# Side-chain swaps in a minibinder against a cyanobacterial SWIM-type domain protein

Target sequence: MTAEQLLYSKSAAARLLGVDLEEILDLQVWGTGIWVNIEGQRPRILSKKVFKQHFVDWRKAAARSLLVTPQVFARNTYTVRNETKETRYEVQLLSGCVTCTCEDFAKQRQVFKQGCCKHLYAALKFCGYGSLADYLNTQVAA

Starting binder sequence: GSSSGSGDASSDYADLLRAEGGDDDDDDDEIAFLESAIKELRQRVITQPELREQLLDTLEEYRELRAKKKKKKKKKKKKKNQ

This is the structural model for those sequences.
Amino acid sequence: MTAEQLLYSKSAAARLLGVDLEEILDLQVWGTGIWVNIEGQRPRILSKKVFKQHFVDWRKAAARSLLVTPQVFARNTYTVRNETKETRYEVQLLSGCVTCTCEDFAKQRQVFKQGCCKHLYAALKFCGYGSLADYLNTQVAA
Amino acid sequence: GSSSGSGDASSDYADLLRAEGGDDDDDDDEIAFLESAIKELRQRVITQPELREQLLDTLEEYRELRAKKKKKKKKKKKKKNQ
């Protein structure tokens, strides 16, 4: 999996454009932007910046509905779950890095060496951090 | 093959961290994007003439955004001169 595959997906385009996923007929990553062919509409070209902003914003929004519980016997470790689902994920906020057991984080780690899934955004917010960058900056002496 | 050069994952992640700071409503960034897109569309239309309509739409979007920015700039000058 590449960064382009993770950042510039048909699913992301559909959410950005407010259309059903099935209406996205084709998506091409160009050097300057993302060309999207939409059923019943003229094709669009969207900036890579818009996709990257959406990548973050969508995960932050999804994080708002998650429940975070600190683990009693594990420092800097949090259980994160969706109120309507029984699936639980373990999040760690370690010195200089963060982890989550979810598949989204695994993909981001594979591609970027780091990551921030919705579970991490939820845990960061629970701990009083507004973003991953905010957390990492407090861990790096600057 | 073509893995040499820019656009690496490290640069993309730096952009994601920057995006956490919120959406900066910067018309200059959008204008620069549209200029680059128009340049690429003109090249692609040479071999894909079906893209001509999209080039024209993008040019109109660019023109509208430039006019909006020019109007916004005039309001700032008028306010500053008071």

The target was a SWIM-type domain-containing protein from Cyanophyceae, and the 82-residue binder covered two patches on it. Binder helix 1 lay against a largely nonpolar surface formed by target L7, F55, V56, F112 and L132, bordered by target K52. Helices 2 and 3 met the strands and loops carrying target W30, T32, R42 and I45.

All structures and effects on binding described here came from computation, not from experiment. Each round altered the parent sequence, meaning the best design up to that point. Residues belong to the binder unless identified as the target's.

## Round 1: D12->H, A19->E, E53->R

These swaps were predicted to weaken binding. The binder shifted, and E19 took up hydrogen bonds originally made by E20. H12 lost the salt bridge to target K52, while R53 put a positive charge beside target R42, replacing an attraction with a likely repulsion.

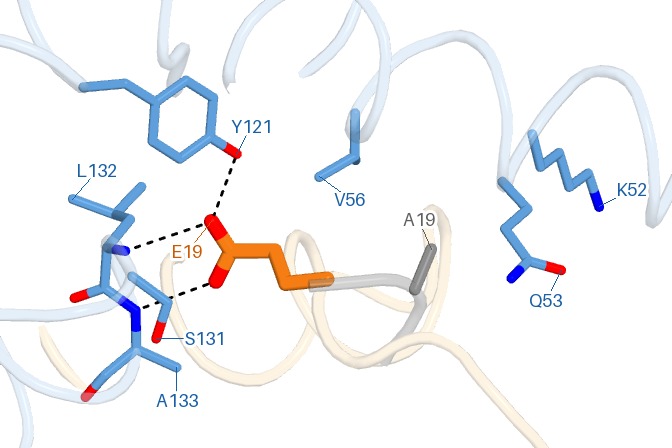
A19->E near target Q53, V56 and Y121, with the old side chain gray, the new one orange and target residues blue. The close-ups each come from a single predicted structure, whose polar contacts are dashed; the text counts only contacts that most of the models share.

## Round 2: L16->I, E20->Y, F33->Y

Predicted binding was far weaker, and the binder could not be placed reliably. In the parent sequence, L16 and F33 packed against separate patches, while E20 hydrogen-bonded to target Y121 and the backbone of target L132 and A133. A bulky tyrosine probably could not reproduce that carboxylate network.

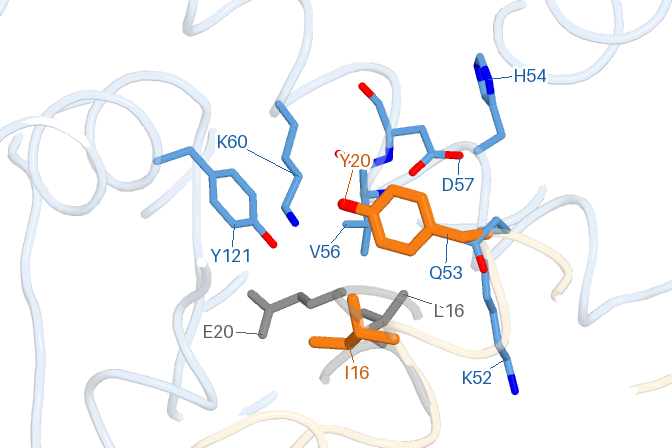
E20->Y and L16->I laid onto the earlier pose, near target K52, V56 and Y121.

## Round 3: Y13->Q, G22->S, E50->H

The predicted effect was negative. In helix 1, Q13 gained hydrogen bonds to the backbone of target K113 and Q114 but lost the ring's contacts with target G115 and L132. Since positions 22 and 50 had little or no contact, lost aromatic packing was the likeliest cause.

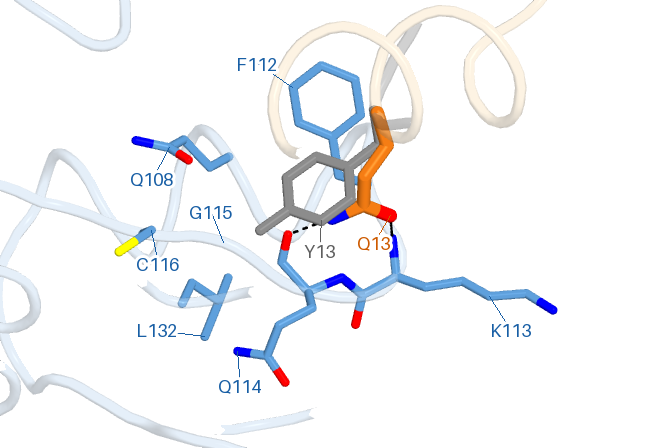
Y13->Q beside target F112, Q114 and L132.

## Round 4: D15->N, L16->I, E53->L

This combination was predicted to be harmful. Neutral side chains at 15 and 53 removed salt bridges to target K52 and R42, respectively. Isoleucine, which branches closer to the backbone than leucine, no longer reached target V56.

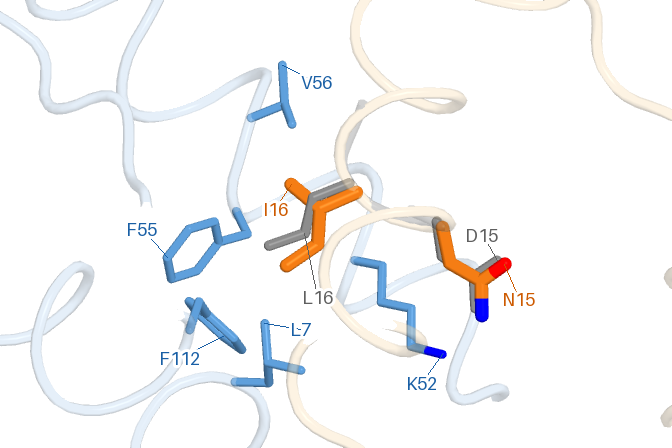
L16->I and D15->N with target L7, K52 and V56.

## Round 5: Y13->F, E53->Y, Q54->F

Predicted binding was stronger, and this variant became the parent sequence. F13 kept tyrosine's packing partners without the hydroxyl. In helix 3, F54 exchanged glutamine's hydrogen bonds for broader packing against target W35, P43, R44 and I45, while Y53 lost the salt bridge to target R42. Nonpolar burial may have outweighed these polar losses.

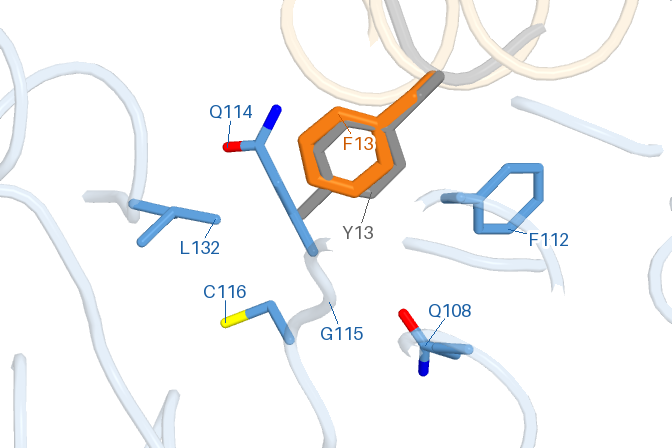
Y13->F among target F112, Q114, G115 and L132.

## Round 6: A19->E, F33->L, A37->E

The predicted effect was strongly negative, with no dependable binding pose. F33 in helix 2 had rested against target I45, L46 and S47, and A37 had grazed target T32 and I45. Removing the ring while adding a charge nearby may have disrupted this patch.

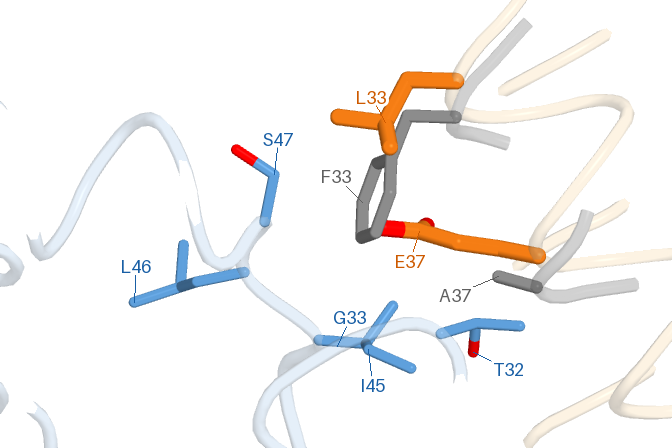
F33->L and A37->E superimposed on the earlier pose, near target T32, I45 and L46.

## Round 7: E20->Y, E40->V, D57->Q

These swaps were predicted to weaken binding severely, leaving the binder's position uncertain. E40 in helix 2 had hydrogen-bonded to target G31 and T32, which valine's side chain cannot do. With E20 also replaced, both patches presumably lost a polar anchor.

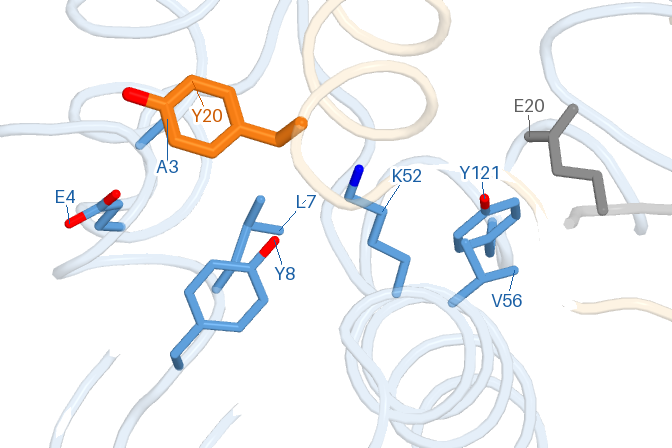
E20->Y overlaid on the earlier pose, with target L7, Y8, K52 and Y121.

## Round 8: D12->E, F13->L, E20->M

Predicted binding was much weaker, and helix 1 was displaced. E12 lost the salt bridge to target K52, and L13 left target Q114, G115 and L132. M20 packed against target F55, V56 and C116 without glutamate's hydrogen bonds, which may have held the helix in register.

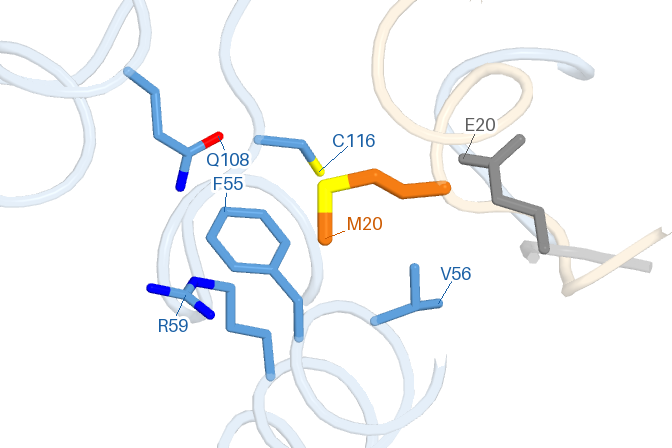
E20->M near target F55, V56 and C116, with the old binder laid onto the new pose.

## Round 9: D15->Q, L17->W, G22->S

Together, the swaps had a negative predicted effect. L17 had touched target L132 and A133, whereas W17 spread onto target F112, Q114 and G115. In the shifted pose, F13 moved toward target L7 and Q15 lost target K52. The large indole may have crowded F13 out.

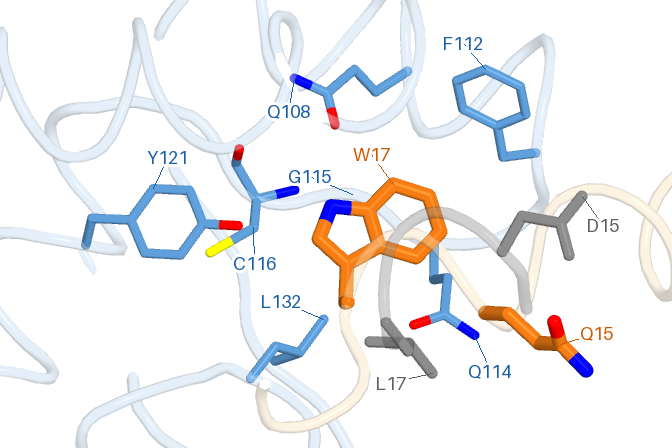
L17->W and D15->Q, shown with target F112, G115 and L132.

## Round 10: D12->L, Y53->V, F54->L

These swaps were predicted to strengthen binding and were carried into the parent sequence. L12 kept contact with target L7 but gave up the salt bridge to target K52. V53 packed against target R42, where tyrosine had made no lasting contact, and L54 retained target R44 and I45. Aliphatic side chains may have fitted these surfaces better, although no swap was tested alone.

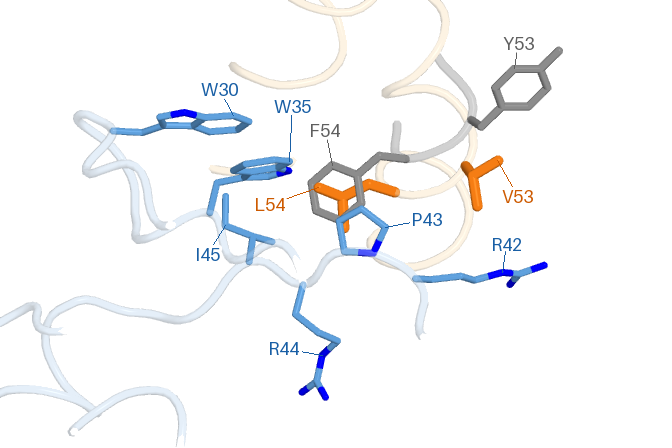
F54->L and Y53->V beside target R42, R44 and I45.

## Round 11: A9->P, S36->A, E64->A

The changes were predicted to be harmless but brought no clear gain, so the parent sequence stayed. Position 9 traded target F112 for target A3, A36 still touched target T32, and position 64 remained outside the interface.

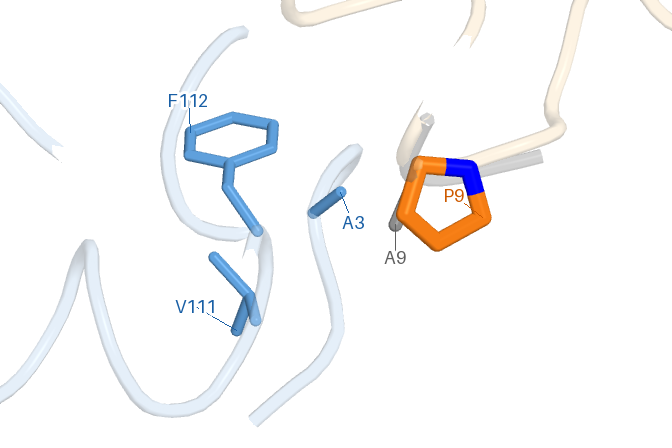
A9->P with target A3, V111 and F112.

## Round 12: F13->Q, G22->S, A37->V

Weaker binding was predicted. Q13 again exchanged packing on target G115 and L132 for hydrogen bonds to the target backbone. New contacts from S22 to target Q53 and from V37 to target I45 apparently did not compensate.

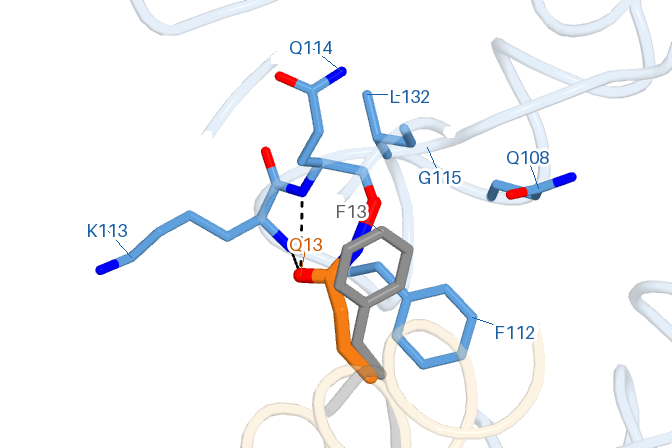
F13->Q near target K113, Q114 and L132.

## Round 13: F13->A, F33->Y, A37->F

This set was predicted to be very harmful, and no trustworthy pose emerged. Alanine removed the ring that had lain against target F112 and L132, while the two enlarged side chains may have overcrowded the surface around target T32 and I45.

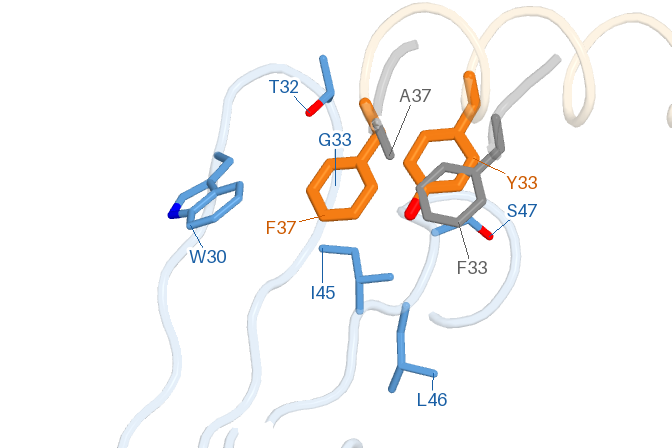
F33->Y and A37->F with target T32, I45 and S47.

## Round 14: D15->Q, A19->M, F33->L

The predicted effect was large and negative, even though M19 added contacts with target K49 and K52. Q15 reduced the salt bridge with target K52 to a hydrogen bond, and L33 lost target T32 and I45, suggesting that leucine lacked the ring's reach.

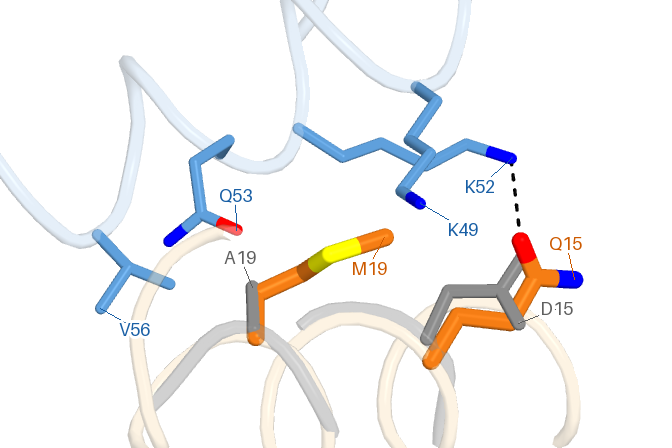
A19->M and D15->Q beside target K49, K52 and Q53.

## Round 15: L12->A, F13->H, E40->M

Predicted binding was far weaker. A12 exchanged target L7 for target F112, and the smaller, more polar ring of H13 kept only target Q114. M40 still lay against target W30 but lost the hydrogen bonds to target T32. Any of these losses could have contributed.

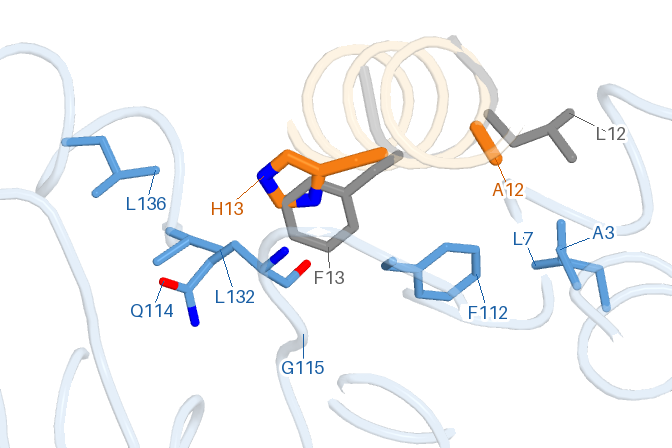
F13->H and L12->A near target L7, F112 and Q114.

## Round 16: G7->Y, L16->M, D26->Y

These swaps were predicted to weaken binding. In the loops, Y7 brushed target E4 and Y26 reached target V50. M16 lost target V56, as isoleucine had, suggesting that leucine's shape mattered as well as its hydrophobicity.

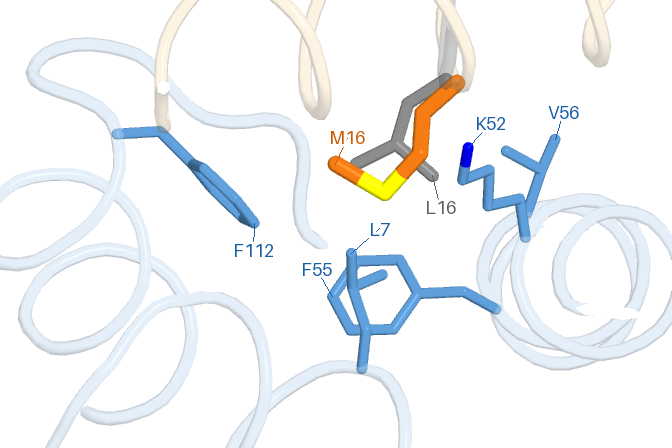
L16->M among target L7, F55, V56 and F112.

## Round 17: F13->W, D24->P, S36->A

Predicted binding was essentially unchanged, and the parent sequence was retained. W13 kept phenylalanine's partners, indicating room for a larger aromatic ring. A36 preserved contact with target T32, and P24 gave up only a glancing contact with target K49.

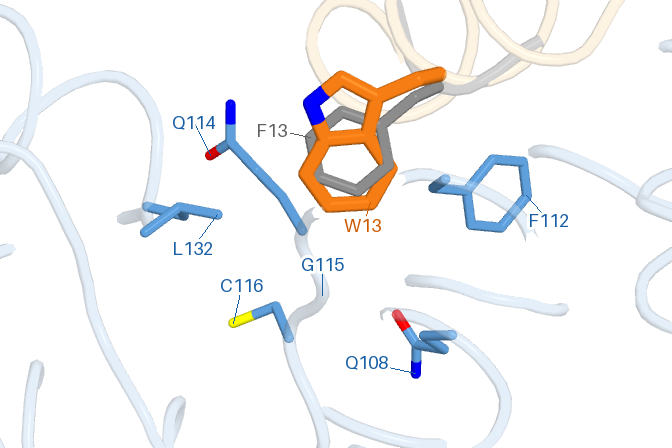
F13->W beside target F112, G115 and L132.

## Round 18: L12->K, L16->D, E20->Y

A strongly negative effect was predicted. The binder moved, K12 and D16 made no stable contact, and Y20 only skimmed target Q53. Burying aspartate in leucine's nonpolar site would be costly, which probably compounded the loss of the E20 network.

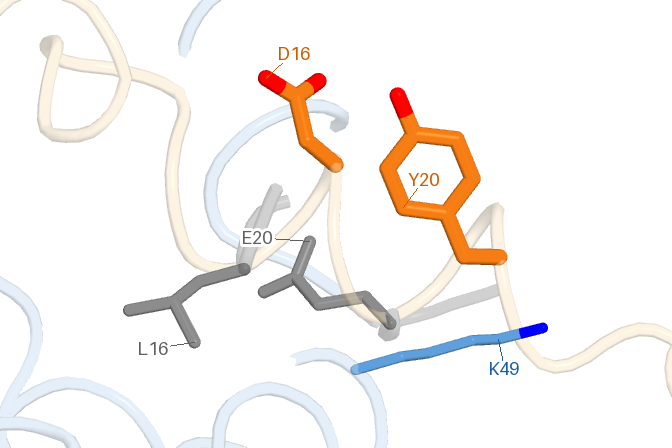
E20->Y and L16->D with target K49, the old binder overlaid on the new pose.

## Round 19: A9->S, E40->A, D57->E

The swaps were predicted to weaken binding greatly. S9 traded packing on target F112 for a hydrogen bond to the backbone of target V111, and E57 kept the salt bridge to target R42. The likeliest cause was A40, which lost the hydrogen bonds to target T32 and scarcely reached target W30.

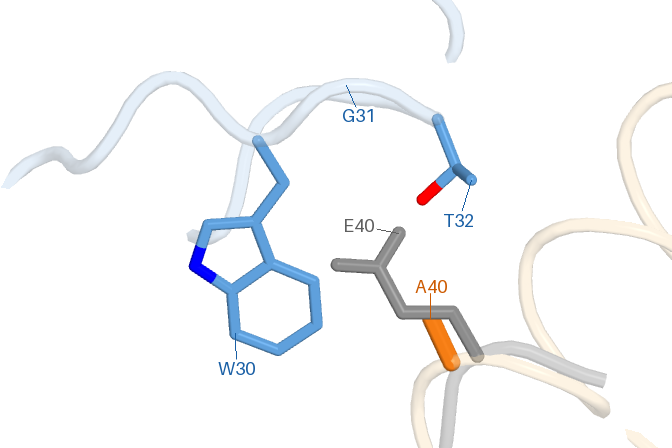
E40->A with target W30, G31 and T32.

## The resulting design: D12->L, Y13->F, E53->V, Q54->L

The best design overall came from round 10 and included F13 from round 5. Its interface was modelled with confidence, and its predicted binding was stronger than that of the starting design.

Final binder sequence: GSSSGSGDASSLFADLLRAEGGDDDDDDDEIAFLESAIKELRQRVITQPELRVLLLDTLEEYRELRAKKKKKKKKKKKKKNQ

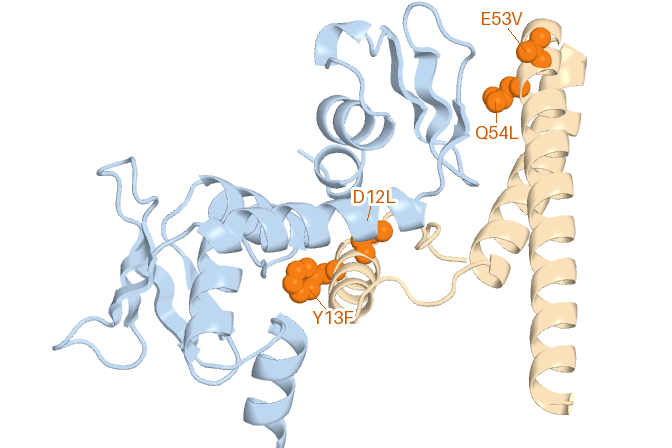
The final complex, with the target pale blue, the binder pale orange and side chains that differ from the start as orange spheres.

## What this target wants from a binder

Because swaps always came in groups, preferences at single positions remain inferences. On helix 1, the predictions favored a large aromatic residue at 13 against target F112 and L132, leucines at 16 and 17, aspartate at 15 beside target K52, and glutamate at 20 to hydrogen-bond with target Y121 and the nearby backbone. On helix 2, they favored phenylalanine at 33 against target I45 and glutamate at 40 against target T32. Aliphatic residues suited positions 12, 53 and 54, where the original salt bridges and hydrogen bonds appeared dispensable.

The predictions argued against small or strongly polar residues at 13, altered shape or charge at 16, tryptophan at 17, and possibly bulk or charge at 37. Above all, they favored preserving E20, F33 and E40, since every variant that replaced any of them had much weaker predicted binding.